The target is a ParB/Sulfiredoxin domain-containing protein from the Terrabacteria group, possibly one domain of a longer chain: MNVKRVNNYLDPRFERGILMQHGGYIIDDEFPCKFLIINKHEAIVDYHDYSNIEEIIDEFRFYSRHITIFYDVNNNLLKEYDEVLLDKVKINELQPSQFFVDESKVDAISTWARKEDDFIIPVIKINNEIIILDGHTRLYLANQLGINEIFIYEDSVDDYISYFVQEAKRRGIDSVKALKVLPHASYFEKWLGFCNEYFNQ
The starting binder is a nanobody, numbered here, like the target, straight along the chain: EVQLVESGGGLVQPGGSLRLSCTASGMTSQIKEMGWYRQAPGNQRELAATITKFGSANYADSVKGRFTISRDKNTVYLQMNSLKPEDTAVYYCHLRGRAFSGLEFNYWGQGTQVTVSS

In silico complex, binder last:
């Protein structure tokens, strides 16, 4: 089974709110599956009946591990996971693990994300640092909106994160404010190029 | 650094059995799929067997019913029974995973030789 997240915020197969929460998926290049986040821990899943829903939920939870309770469109419980605790922290306490922010993604997300509950960020705590695992674009937007506190949850990550943090610090990226905004083409070339070089060596 | 360490290859007579193992080191999370690909001299590398995080196995038609893949966290095993001369190849461990950057990564082992000869 092939499970692909839809990253195009303008995909006509999905409502804008679904895409902005990264809840749009295509199964076997054909069947849409939609995750509607209804609060900090729960989502409704609209899926095709023959799909292995647990595998699709696992793909969604890679980026949204704090969502632990899943219902179908008829409000029947599909899956429940162990509790994930949220903490509220100041954005200036966070250490990036990336260098760049895509200007086009900031613009797209800014039409939707408006308050601190829209910013729930996976982190890992190493020594006295809280390292951002994902959501650098959202955090950049939150800072621009004057939102000083957001929610975090701890997640796990492989060894590459230490190298990425070291490289961020070498580049002077020691806070969310230090992230470099790039036009989409430059972001694609520089950031995704860096990641591809590291992972496909 | 992710490293894949294979073992269990060797020389065996037709009808014999071998068990391959592969352990991913330096990896703590987000392995989606592990498996085995094989390459005979002069041929392209081809799928033998894969297994997902959920235990869903996929086999090449040429090995179905003879090979069994299993997984225990970061270690994948390939039980190869009823071996035939056409199973002679270098068998490569493969790992597919996901990074938070939104990329999938693929790692390959160095390969282990399996030779089936009468």
């Amino acid at each position: 089974m092939n499970v692909k997240r839809v990253n195009n915020y303008l995909d006509p197969r999905f409502e804008r709110g679904i895409l902005m929460q990264h809840g749009g998926y295509i199964i076997d290049d054909e069947f849409p599956c939609k995750f509607l986040i209804i609060n900090k821990h729960e989502a409704i899943v609209d899926y095709h009946d023959y799909s292995n829903i647990e595998e699709i939920i696992d793909e969604f939870r890679f980026y949204s591990r704090h969502i632990t309770i899943f219902y179908d469109v008829n409000n029947n419980l599909l899956k429940e996971y162990d509790e994930v605790l949220l903490d509220k922290v100041k954005i200036n306490e966070l250490q990036p693990s990336q260098f760049f922010v895509d200007e086009s993604k900031v613009d797209a997300i800014s039409t939707w994300a408006r308050k601190e509950d829209d910013f729930i960020i996976p982190v890992i705590k190493i020594n006295n640092e809280i390292i951002i695992l994902d959501g650098h674009t959202r955090l950049y937007l939150a800072n621009q909106l004057g939102i000083n506190e957001i929610f975090i949850y701890e997640d796990s990550v492989d060894d590459y994160i230490s190298y990425f943090v070291q490289e961020a610090k070498r580049r002077g990226i020691d806070s969310v404010k230090a992230l470099k905004v790039l036009p989409h083409a430059s972001y694609f070339e520089k950031w995704l190029g860096f990641c591809n070089e590291y992972f496909n060596q | 650094e992710v490293q894949l360490v294979e073992s269990g290859g060797g020389l065996v007579q037709p009808g014999g059995s071998l068990r391959l193992s592969c352990t991913a080191s330096g990896m703590t999370s987000q392995i989606k799929e592990m498996g085995w690909y094989r390459q005979a001299p002069g041929n392209q590398r081809e799928l033998a067997a894969t297994i997902t995080k959920f235990g869903s196995a996929n086999y090449a038609d040429s090995v179905k019913g003879r090979f069994t893949i299993s997984r225990d966290k970061n270690t994948v095993y390939l039980q190869m029974n009823s071996l035939k001369p056409e199973d002679t190849a270098v068998y490569y461990c493969h790992l597919r995973g996901r990074a938070f950057s939104g990329l999938e990564f693929n790692y390959w082992g160095q390969g282990t030789q399996v030779t089936v000869s009468s």
Every structure described here is modelled, and every outcome reflects how favorably a structure predictor rates the variant's interface; nothing has been measured.

What happens if two aromatic residues of the binder turn polar at once, F54D in CDR2 and F105N in CDR3?

Result: the variant ranks far lower than the starting design, which remains the incumbent. In the incumbent, the binder's F54 lies against the target's E54, E55 and D58, and its F105 rests on the target's F199. With both substitutions made, neither position has a confidently modelled contact. D54 would bring a negative charge to an acidic patch, a likely reason for some of the loss, but the step cannot divide the blame between the two.

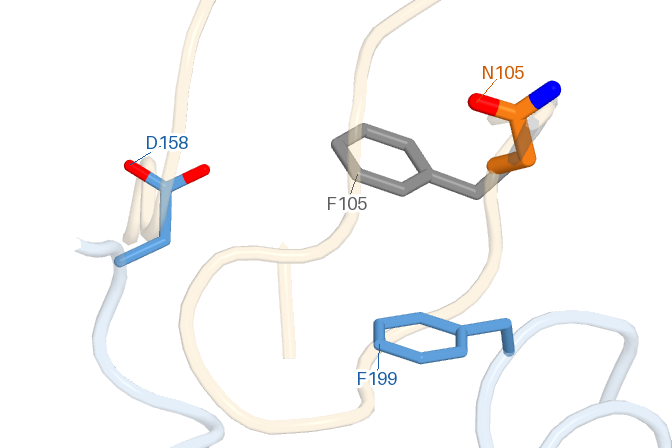
Close-up of the F105N substitution laid onto the earlier design's pose, with the target's D158 and F199; the old side chain is gray, the new one orange and the target's residues blue. Throughout, dashed lines are the polar contacts of just the one model drawn; the description keeps to bonds found in a majority of the models.

Next, in CDR3, what does L103E do, exchanging a greasy side chain for a charged one?

Result: almost nothing changes in the ranking, and the incumbent stays. The binder's L103 touches the target's C195, while E103 finds no lasting partner. The whole pose shifts: the binder's K32 and K53 now reach the target's F62, and F54 reaches R61, but M27 loses D158, K53 loses its salt bridge with D58, and F54 loses E54. Perhaps these gains and losses roughly cancel.

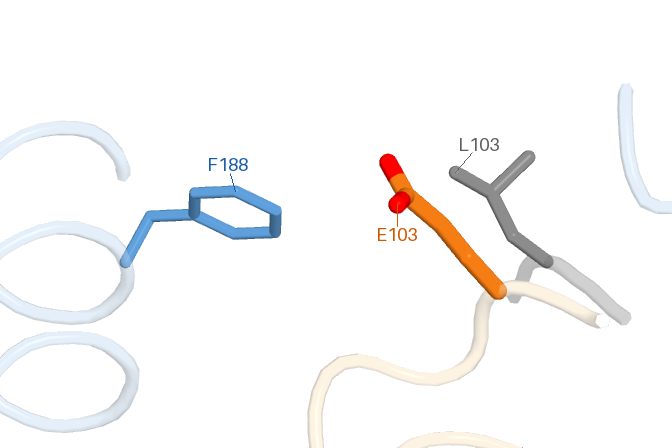
Close-up of L103E, the old binder laid onto the new pose, near the target's F188.

Suppose CDR3 becomes bulkier at two places, with S101V and F105W. Does extra surface help?

Result: the variant is expected to bind about as well as the incumbent, which is kept. S101 makes only glancing contact with the target's Q98, W191 and C195, whereas V101 settles against F164, W191, C195 and F199. W105 keeps F105's contact with F199 and adds C195 and N196. On paper this is a richer interface, and the contacts do not explain why it earns no better rank.

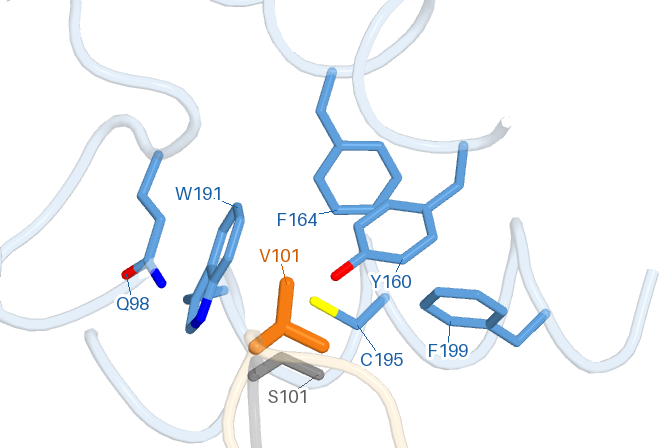
Close-up of S101V beside the target's Q98, Y160, F164, W191, C195 and F199.

Now a single substitution in CDR1: Q30S, which keeps a polar residue but shortens it. What should we expect?

Result: the variant ranks far higher and becomes the incumbent, so S30 is carried forward. Q30 lies against the target's F62. S30 instead hydrogen-bonds to the target's D158 through both its backbone and its side chain. Elsewhere, the binder's R96 gains a hydrogen bond to N2 and G102 a backbone hydrogen bond to N7, while M27 gives up D158. A small hydroxyl side chain probably suits the acidic D158 better than a longer amide does.

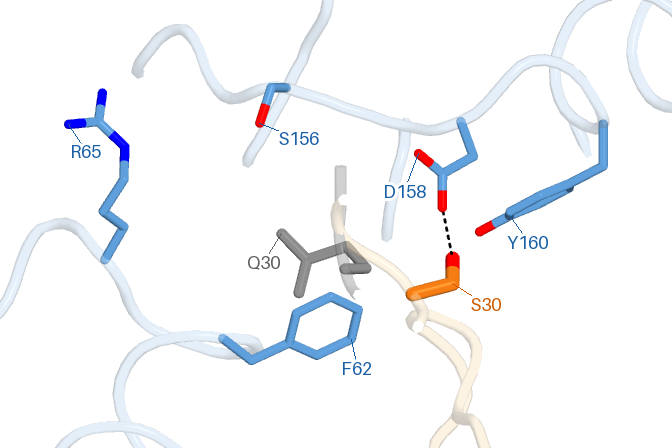
Close-up of Q30S with the target's F62, R65, S156, D158 and Y160.

Back in CDR3, F100K trades an aromatic ring for a positive charge, and S101T adds a methyl group next door. Does the pair help or hurt?

Result: it is expected to be a stronger binder, and both substitutions are carried forward. F100 rests on the target's F62, L133, D134 and V157. K100 keeps F62 and L133, forms a salt bridge with D155, and hydrogen-bonds from its side chain to the backbones of F62 and S156 and from its own backbone to Y160. T101 retains S101's backbone hydrogen bond to R5. The binder's M27 regains D158, and E104 gains a salt bridge with K4 and a backbone hydrogen bond to Q201, though A99 loses F199. A positive charge near D155 is a plausible source of the gain, but the two substitutions are not tested apart.

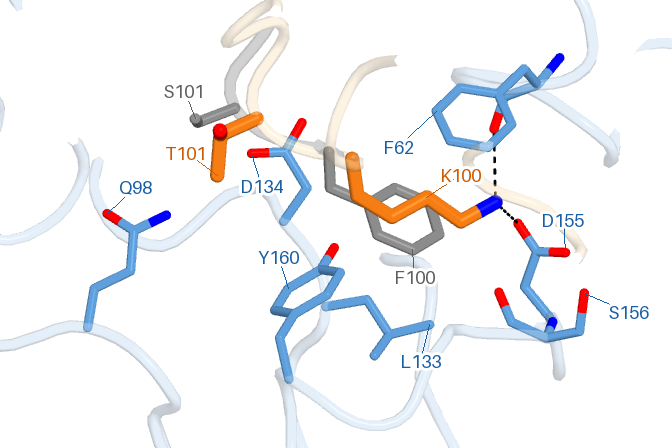
Close-up of F100K and S101T with the target's F62, Q98, L133, D134, D155, S156 and Y160.

What if two small residues grow, S29Y in CDR1 and A99L in CDR3?

Result: the variant ranks higher and becomes the incumbent, carrying Y29 and L99 forward. S29 hydrogen-bonds to the target's D158 through backbone and side chain. Y29 keeps the backbone bond, gives up the side-chain one, and covers S156, V157 and D158. A99 scarcely meets the target's F62, Y63, Y160 and F199, while L99 sits firmly against Y160 and F199. There are costs: K100 loses its bonds to the S156 backbone and to Y160, and the binder's L103 loses F199. The added nonpolar surface probably outweighs them, with the credit shared.

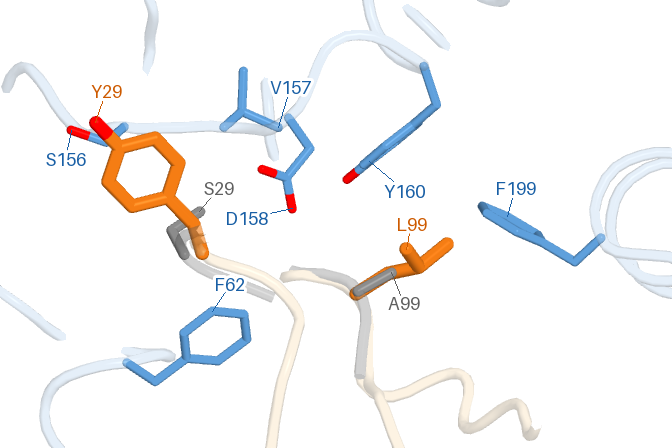
Close-up of S29Y and A99L with the target's F62, S156, V157, D158, Y160 and F199.

Are the tyrosines themselves needed? Consider Y29V in CDR1 together with Y107N in CDR3.

Result: the variant ranks level with the incumbent, which stays. V29 still covers the target's S156, V157 and D158, adds F62, and keeps the backbone hydrogen bond to D158. N107 retains Y107's side-chain hydrogen bond to the backbone of F199 but loses the packing there. Around them, the binder's V2 reaches F199, G26 bonds backbone to backbone with D159, and T28 gains a hydrogen bond to D158, while F54 loses E54. The new contacts may make up for the lost ring at 107.

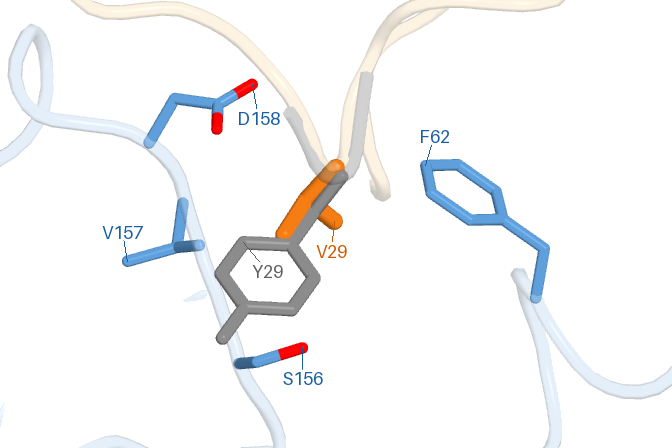
Close-up of Y29V with the target's F62, S156, V157 and D158.

What follows from T28S in CDR1 combined with R98V in CDR3, the second of which removes a positive charge?

Result: the variant is expected to be a weaker binder, and the incumbent stands. S28 keeps T28's backbone hydrogen bond to the target's D158. R98 makes a salt bridge with E59 and lies along F62 and Y63; V98 keeps the two rings but not the bridge. The binder's K32 and K53 both turn to E59, yet K53 gives up D58, F54 trades E54 for E59, and E104 loses K4. The missing charge at 98 is the likelier cause, though the pair is tested together.

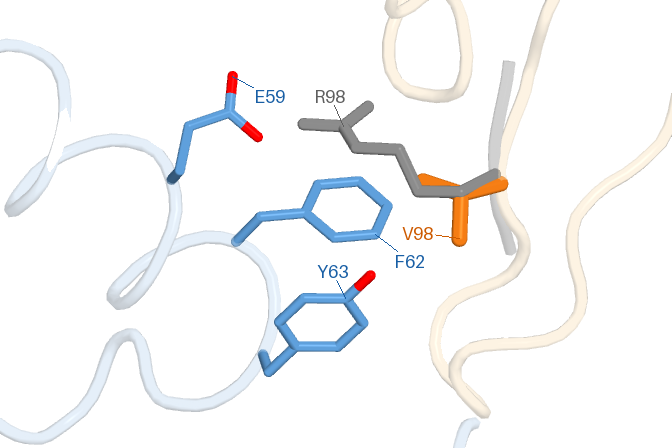
Close-up of R98V with the target's E59, F62 and Y63.

Position 98 can also be reversed in charge. How does R98E fare when N106Q lengthens a nearby CDR3 side chain?

Result: it ranks lower, and nothing is carried forward. E98 cannot pair with the target's E59; it finds a salt bridge with R5 and a hydrogen bond to Y63 instead. Q106 makes its backbone hydrogen bond to N200, where N106 has Q201. The pose shifts, and although the binder's T28 and S30 gain hydrogen bonds to D158 and E59 respectively, Y29 loses S156, V157 and its backbone bond to D158. Like charges at 98 and E59 may drive the shift, but N106Q could contribute.

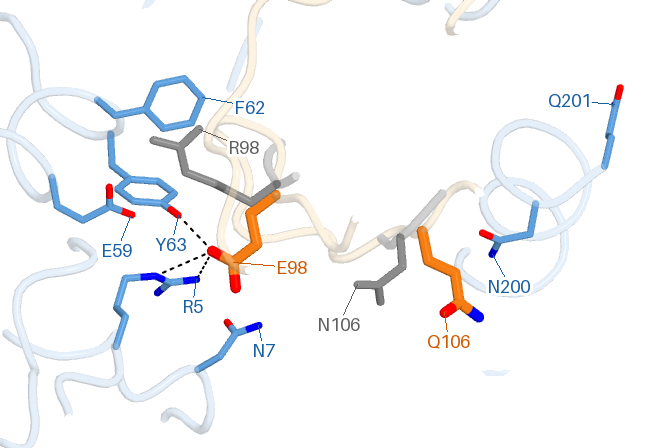
Close-up of R98E and N106Q with the target's R5, N7, E59, F62, Y63, N200 and Q201.

F105W has appeared once in company. What does it do alone on the present incumbent?

Result: alone, it ranks lower, and F105 is retained. F105 touches the target's F199 and Q201. W105 keeps F199 and picks up C195 and N196, but Q201 is lost, as is the salt bridge between the binder's E104 and the target's K4. Perhaps the larger ring crowds a spot that phenylalanine already fits.

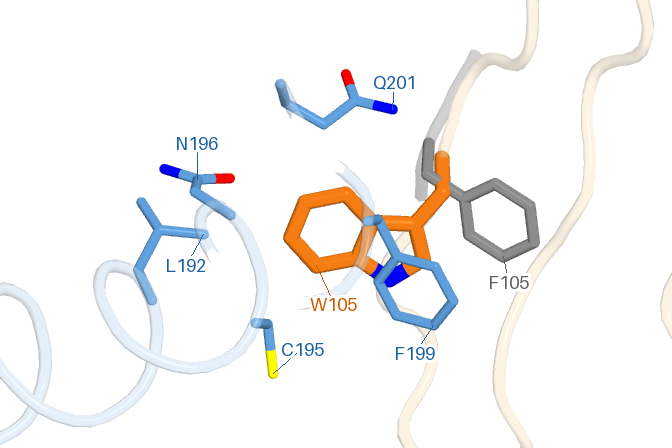
Close-up of F105W with the target's L192, C195, N196, F199 and Q201.

Consider removing two positive charges from CDR3 together, R96Q and R98V.

Result: this is expected to be a weaker binder, and the incumbent remains. R96 hydrogen-bonds to the target's N2, whereas Q96 has no stable contact. V98 again touches F62 and Y63 without the bridge to E59. The binder's K53 switches from D58 to E59, and F54 loses E54. Losing charge opposite an acidic surface is a reasonable explanation, though the share of each substitution is unknown.

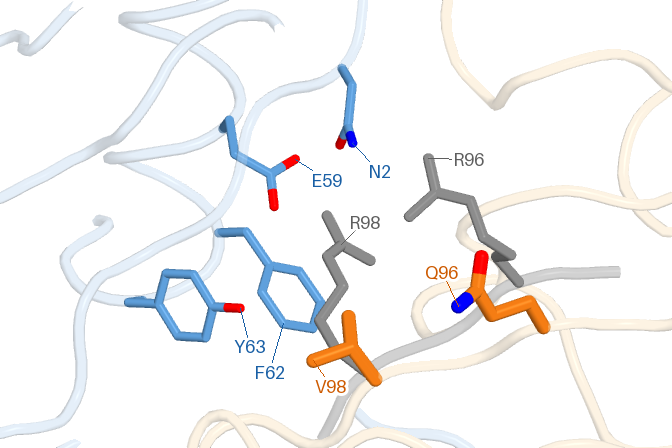
Close-up of R98V and R96Q with the target's N2, E59, F62 and Y63.

Now F54V in CDR2 joins R98V in CDR3. Can a smaller nonpolar residue stand in for the ring at 54?

Result: the pair ranks lower, and both original residues stay. F54 spans the target's E54, E55 and D58; V54 reaches only E55. V98 again lacks the salt bridge to E59. The binder's K32 takes up a bridge with E59 and L103 gains L192, but K53 loses D58. Valine is probably too small to cover what phenylalanine covers, yet R98V clouds the verdict on 54.

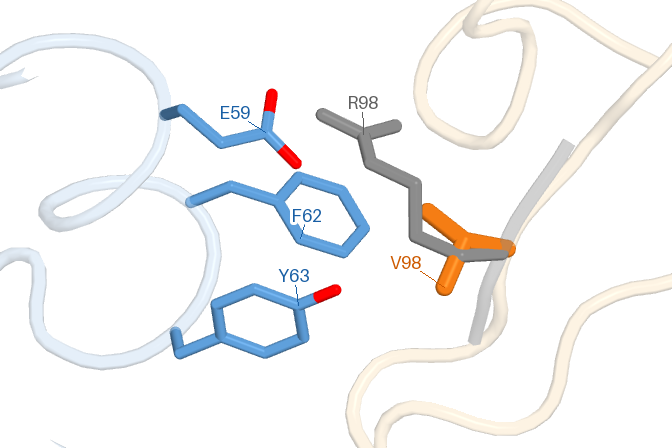
Close-up of R98V with the target's E59, F62 and Y63, from the variant that also carries F54V.

What if R98V is paired with K100Y, so that CDR3 exchanges two positive charges for a nonpolar and an aromatic side chain?

Result: the variant ranks far lower, and the incumbent is unchanged. V98 now meets only the target's F62. K100 has a salt bridge with D155, a side-chain hydrogen bond to the F62 backbone, and contact with F62 and L133; Y100 has a hydrogen bond to D155, a backbone one to R5, and contact with Y63, L133 and D134. The pose shifts: the binder's Y29 leaves S156 and V157 for F199, and T28 loses its backbone bond to D158. K32 gains E59 and K53 gains F62. Losing both charges beside acidic residues probably matters, but the two effects are entangled.

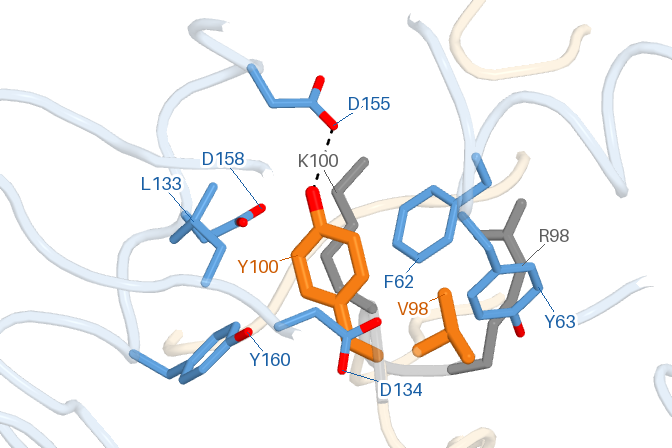
Close-up of K100Y and R98V with the target's F62, Y63, L133, D134, D155, D158 and Y160.

If charge is kept at position 100, does its carrier matter? Take K100R alone.

Result: the ranking is essentially unchanged, and K100 stays in the incumbent. R100 keeps the salt bridge with the target's D155, the hydrogen bond to the F62 backbone, and the contact with F62 and L133. It adds the S156 backbone, a backbone hydrogen bond to R5, and contact with D134 and D155. Meanwhile the binder's R98 loses Y63 and G102 loses N7, while L103 gains L192. The shared positive charge may be what counts here.

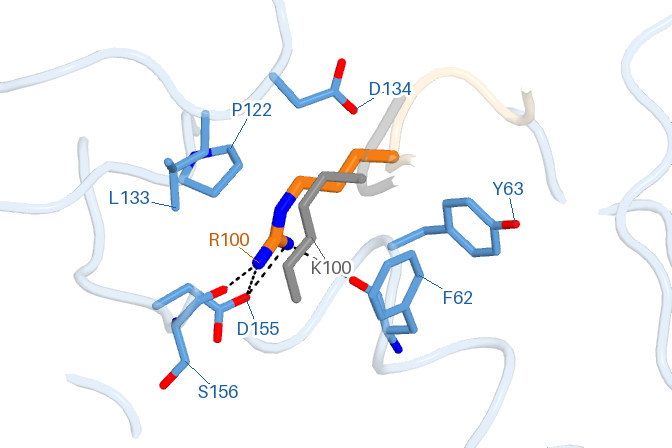
Close-up of K100R with the target's F62, Y63, P122, L133, D134, D155 and S156.

Could more positive charge help elsewhere? Y29R in CDR1 and F105K in CDR3 each add one.

Result: the variant is expected to be a weaker binder, so neither is kept. R29 does well by its contacts: it holds the target's S156, V157 and D158, keeps the backbone bond, and adds a salt bridge with D158 and a hydrogen bond to the V157 backbone. K105 gains a hydrogen bond to N196 and keeps Q201 but loses F199. The binder's E104 drops K4 and ends near E59, a like charge, though K32 gains a bridge with E59 and K100 a bond to the S156 backbone. Replacing a nonpolar ring beside F199 with a charge is a likely cost, but Y29R is not cleared.

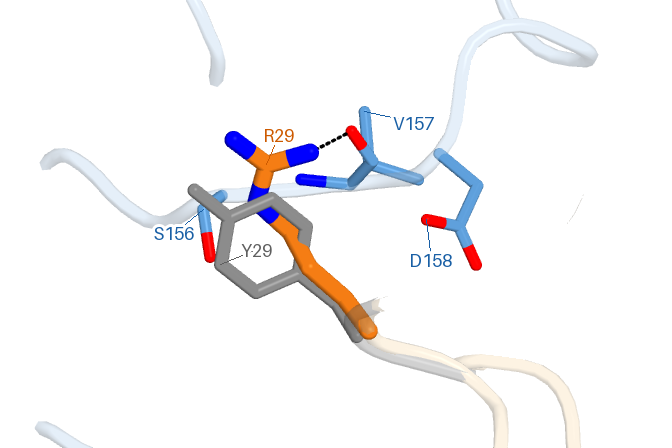
Close-up of Y29R with the target's S156, V157 and D158.

In CDR3, what do R98P and L99V do side by side?

Result: they rank far lower, and the incumbent stands. V99 still touches the target's Y160 and F199, as L99 does. P98 keeps only F62, losing Y63 and the salt bridge with E59. The binder's T101 loses its backbone bond to R5, while S30 gains F62 and K32 gains E59. Neutral proline cannot replace arginine's charge, which may explain part of the drop, though not clearly its size.

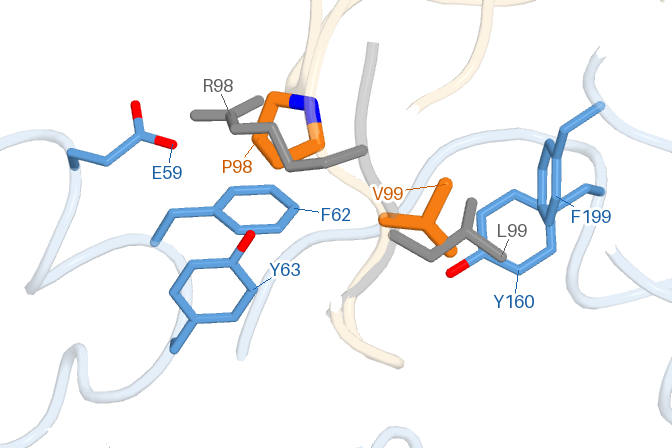
Close-up of L99V and R98P with the target's E59, F62, Y63, Y160 and F199.

How does the binder cope with K32A in CDR1 and R98T in CDR3 together?

Result: it ranks lower, and both substitutions are dropped. K32 hydrogen-bonds to the backbone of the target's V3 and lies against E59; A32 has no steady contact. T98 only grazes F62 and Y63. The binder's K53 swaps D58 for E59, F54 loses E54, E104 loses K4, and R96 comes near the like-charged K4. Two positive charges near E59 are gone, a plausible but shared cause.

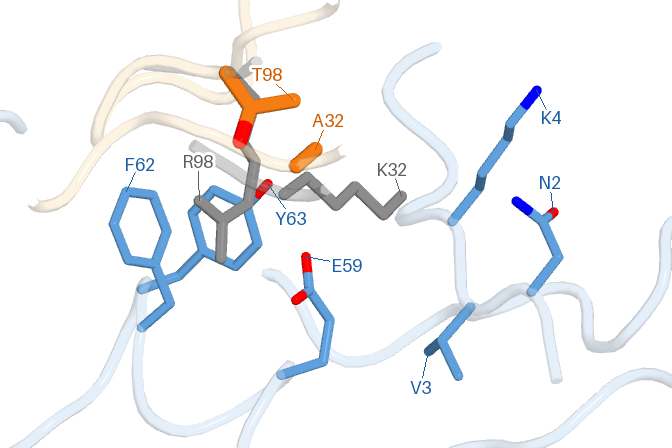
Close-up of R98T and K32A with the target's N2, V3, K4, E59, F62 and Y63.

And R98T by itself, with K32 left in place?

Result: it still ranks lower, and R98 is retained. T98 hydrogen-bonds to the target's Y63 but loses the salt bridge with E59 and the contact with F62. The binder's K32 and K53 both form bridges with E59, and K32 adds F62, at the cost of K32's bond to the V3 backbone and F54's contact with E54. Short, neutral threonine seems unable to do arginine's double work, even with lysines moving in.

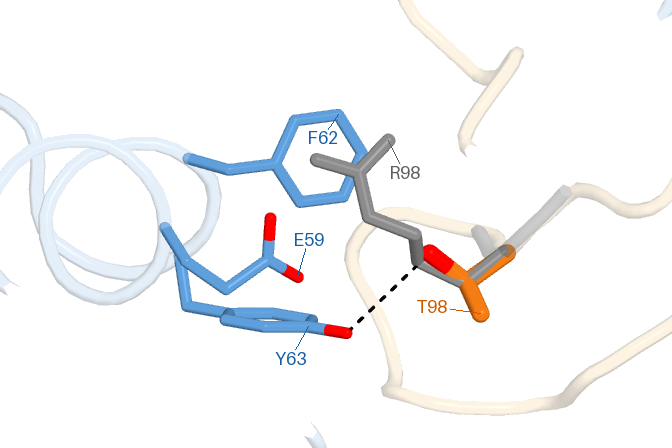
Close-up of R98T with the target's E59, F62 and Y63.

The overall best is therefore the incumbent carrying S29Y, Q30S, A99L, F100K and S101T, which ranks far higher than the starting design: EVQLVESGGGLVQPGGSLRLSCTASGMTYSIKEMGWYRQAPGNQRELAATITKFGSANYADSVKGRFTISRDKNTVYLQMNSLKPEDTAVYYCHLRGRLKTGLEFNYWGQGTQVTVSS

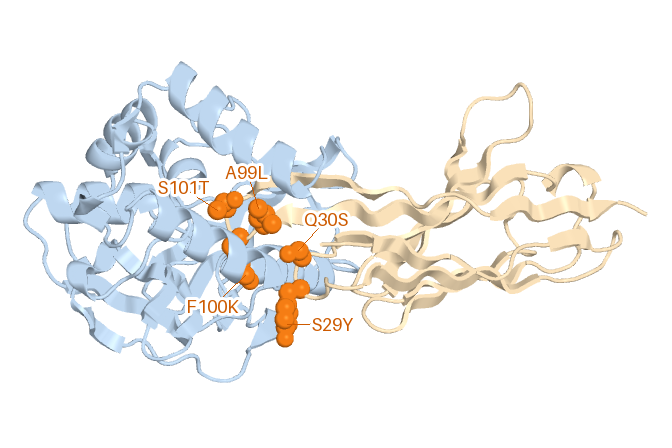
The whole final complex, target pale blue and binder pale orange, with the side chains that differ from the start as orange spheres.

What, then, does this target want from a binder? The predictions favor positive charge facing its acidic residues. Position 98 is the clearest case: arginine bridges E59 while lying on F62 and Y63, threonine alone ranks lower, and valine, glutamate and proline all rank lower in pairs. At 100, lysine and arginine serve about equally well near D155, while tyrosine falls far behind in company with R98V. K32 looks useful, but its removal is tested only alongside R98T.

At 30, small polar serine beside D158 is strongly favored over glutamine. At 29, tyrosine or valine can cover S156 and V157; arginine there remains uncertain. Position 99 appears to favor a nonpolar side chain against Y160 and F199, with leucine part of a winning pair. Phenylalanine is the safest choice at 105, beside F199, since tryptophan alone ranks lower on the later design, and at 54, where aspartate and valine appear only in losing pairs. Position 103 tolerates even glutamate, at least in the starting design.

What the predictions advise against is giving up the arginine at 98, or judging a substitution by its number of contacts: several variants gain partners and still rank no higher.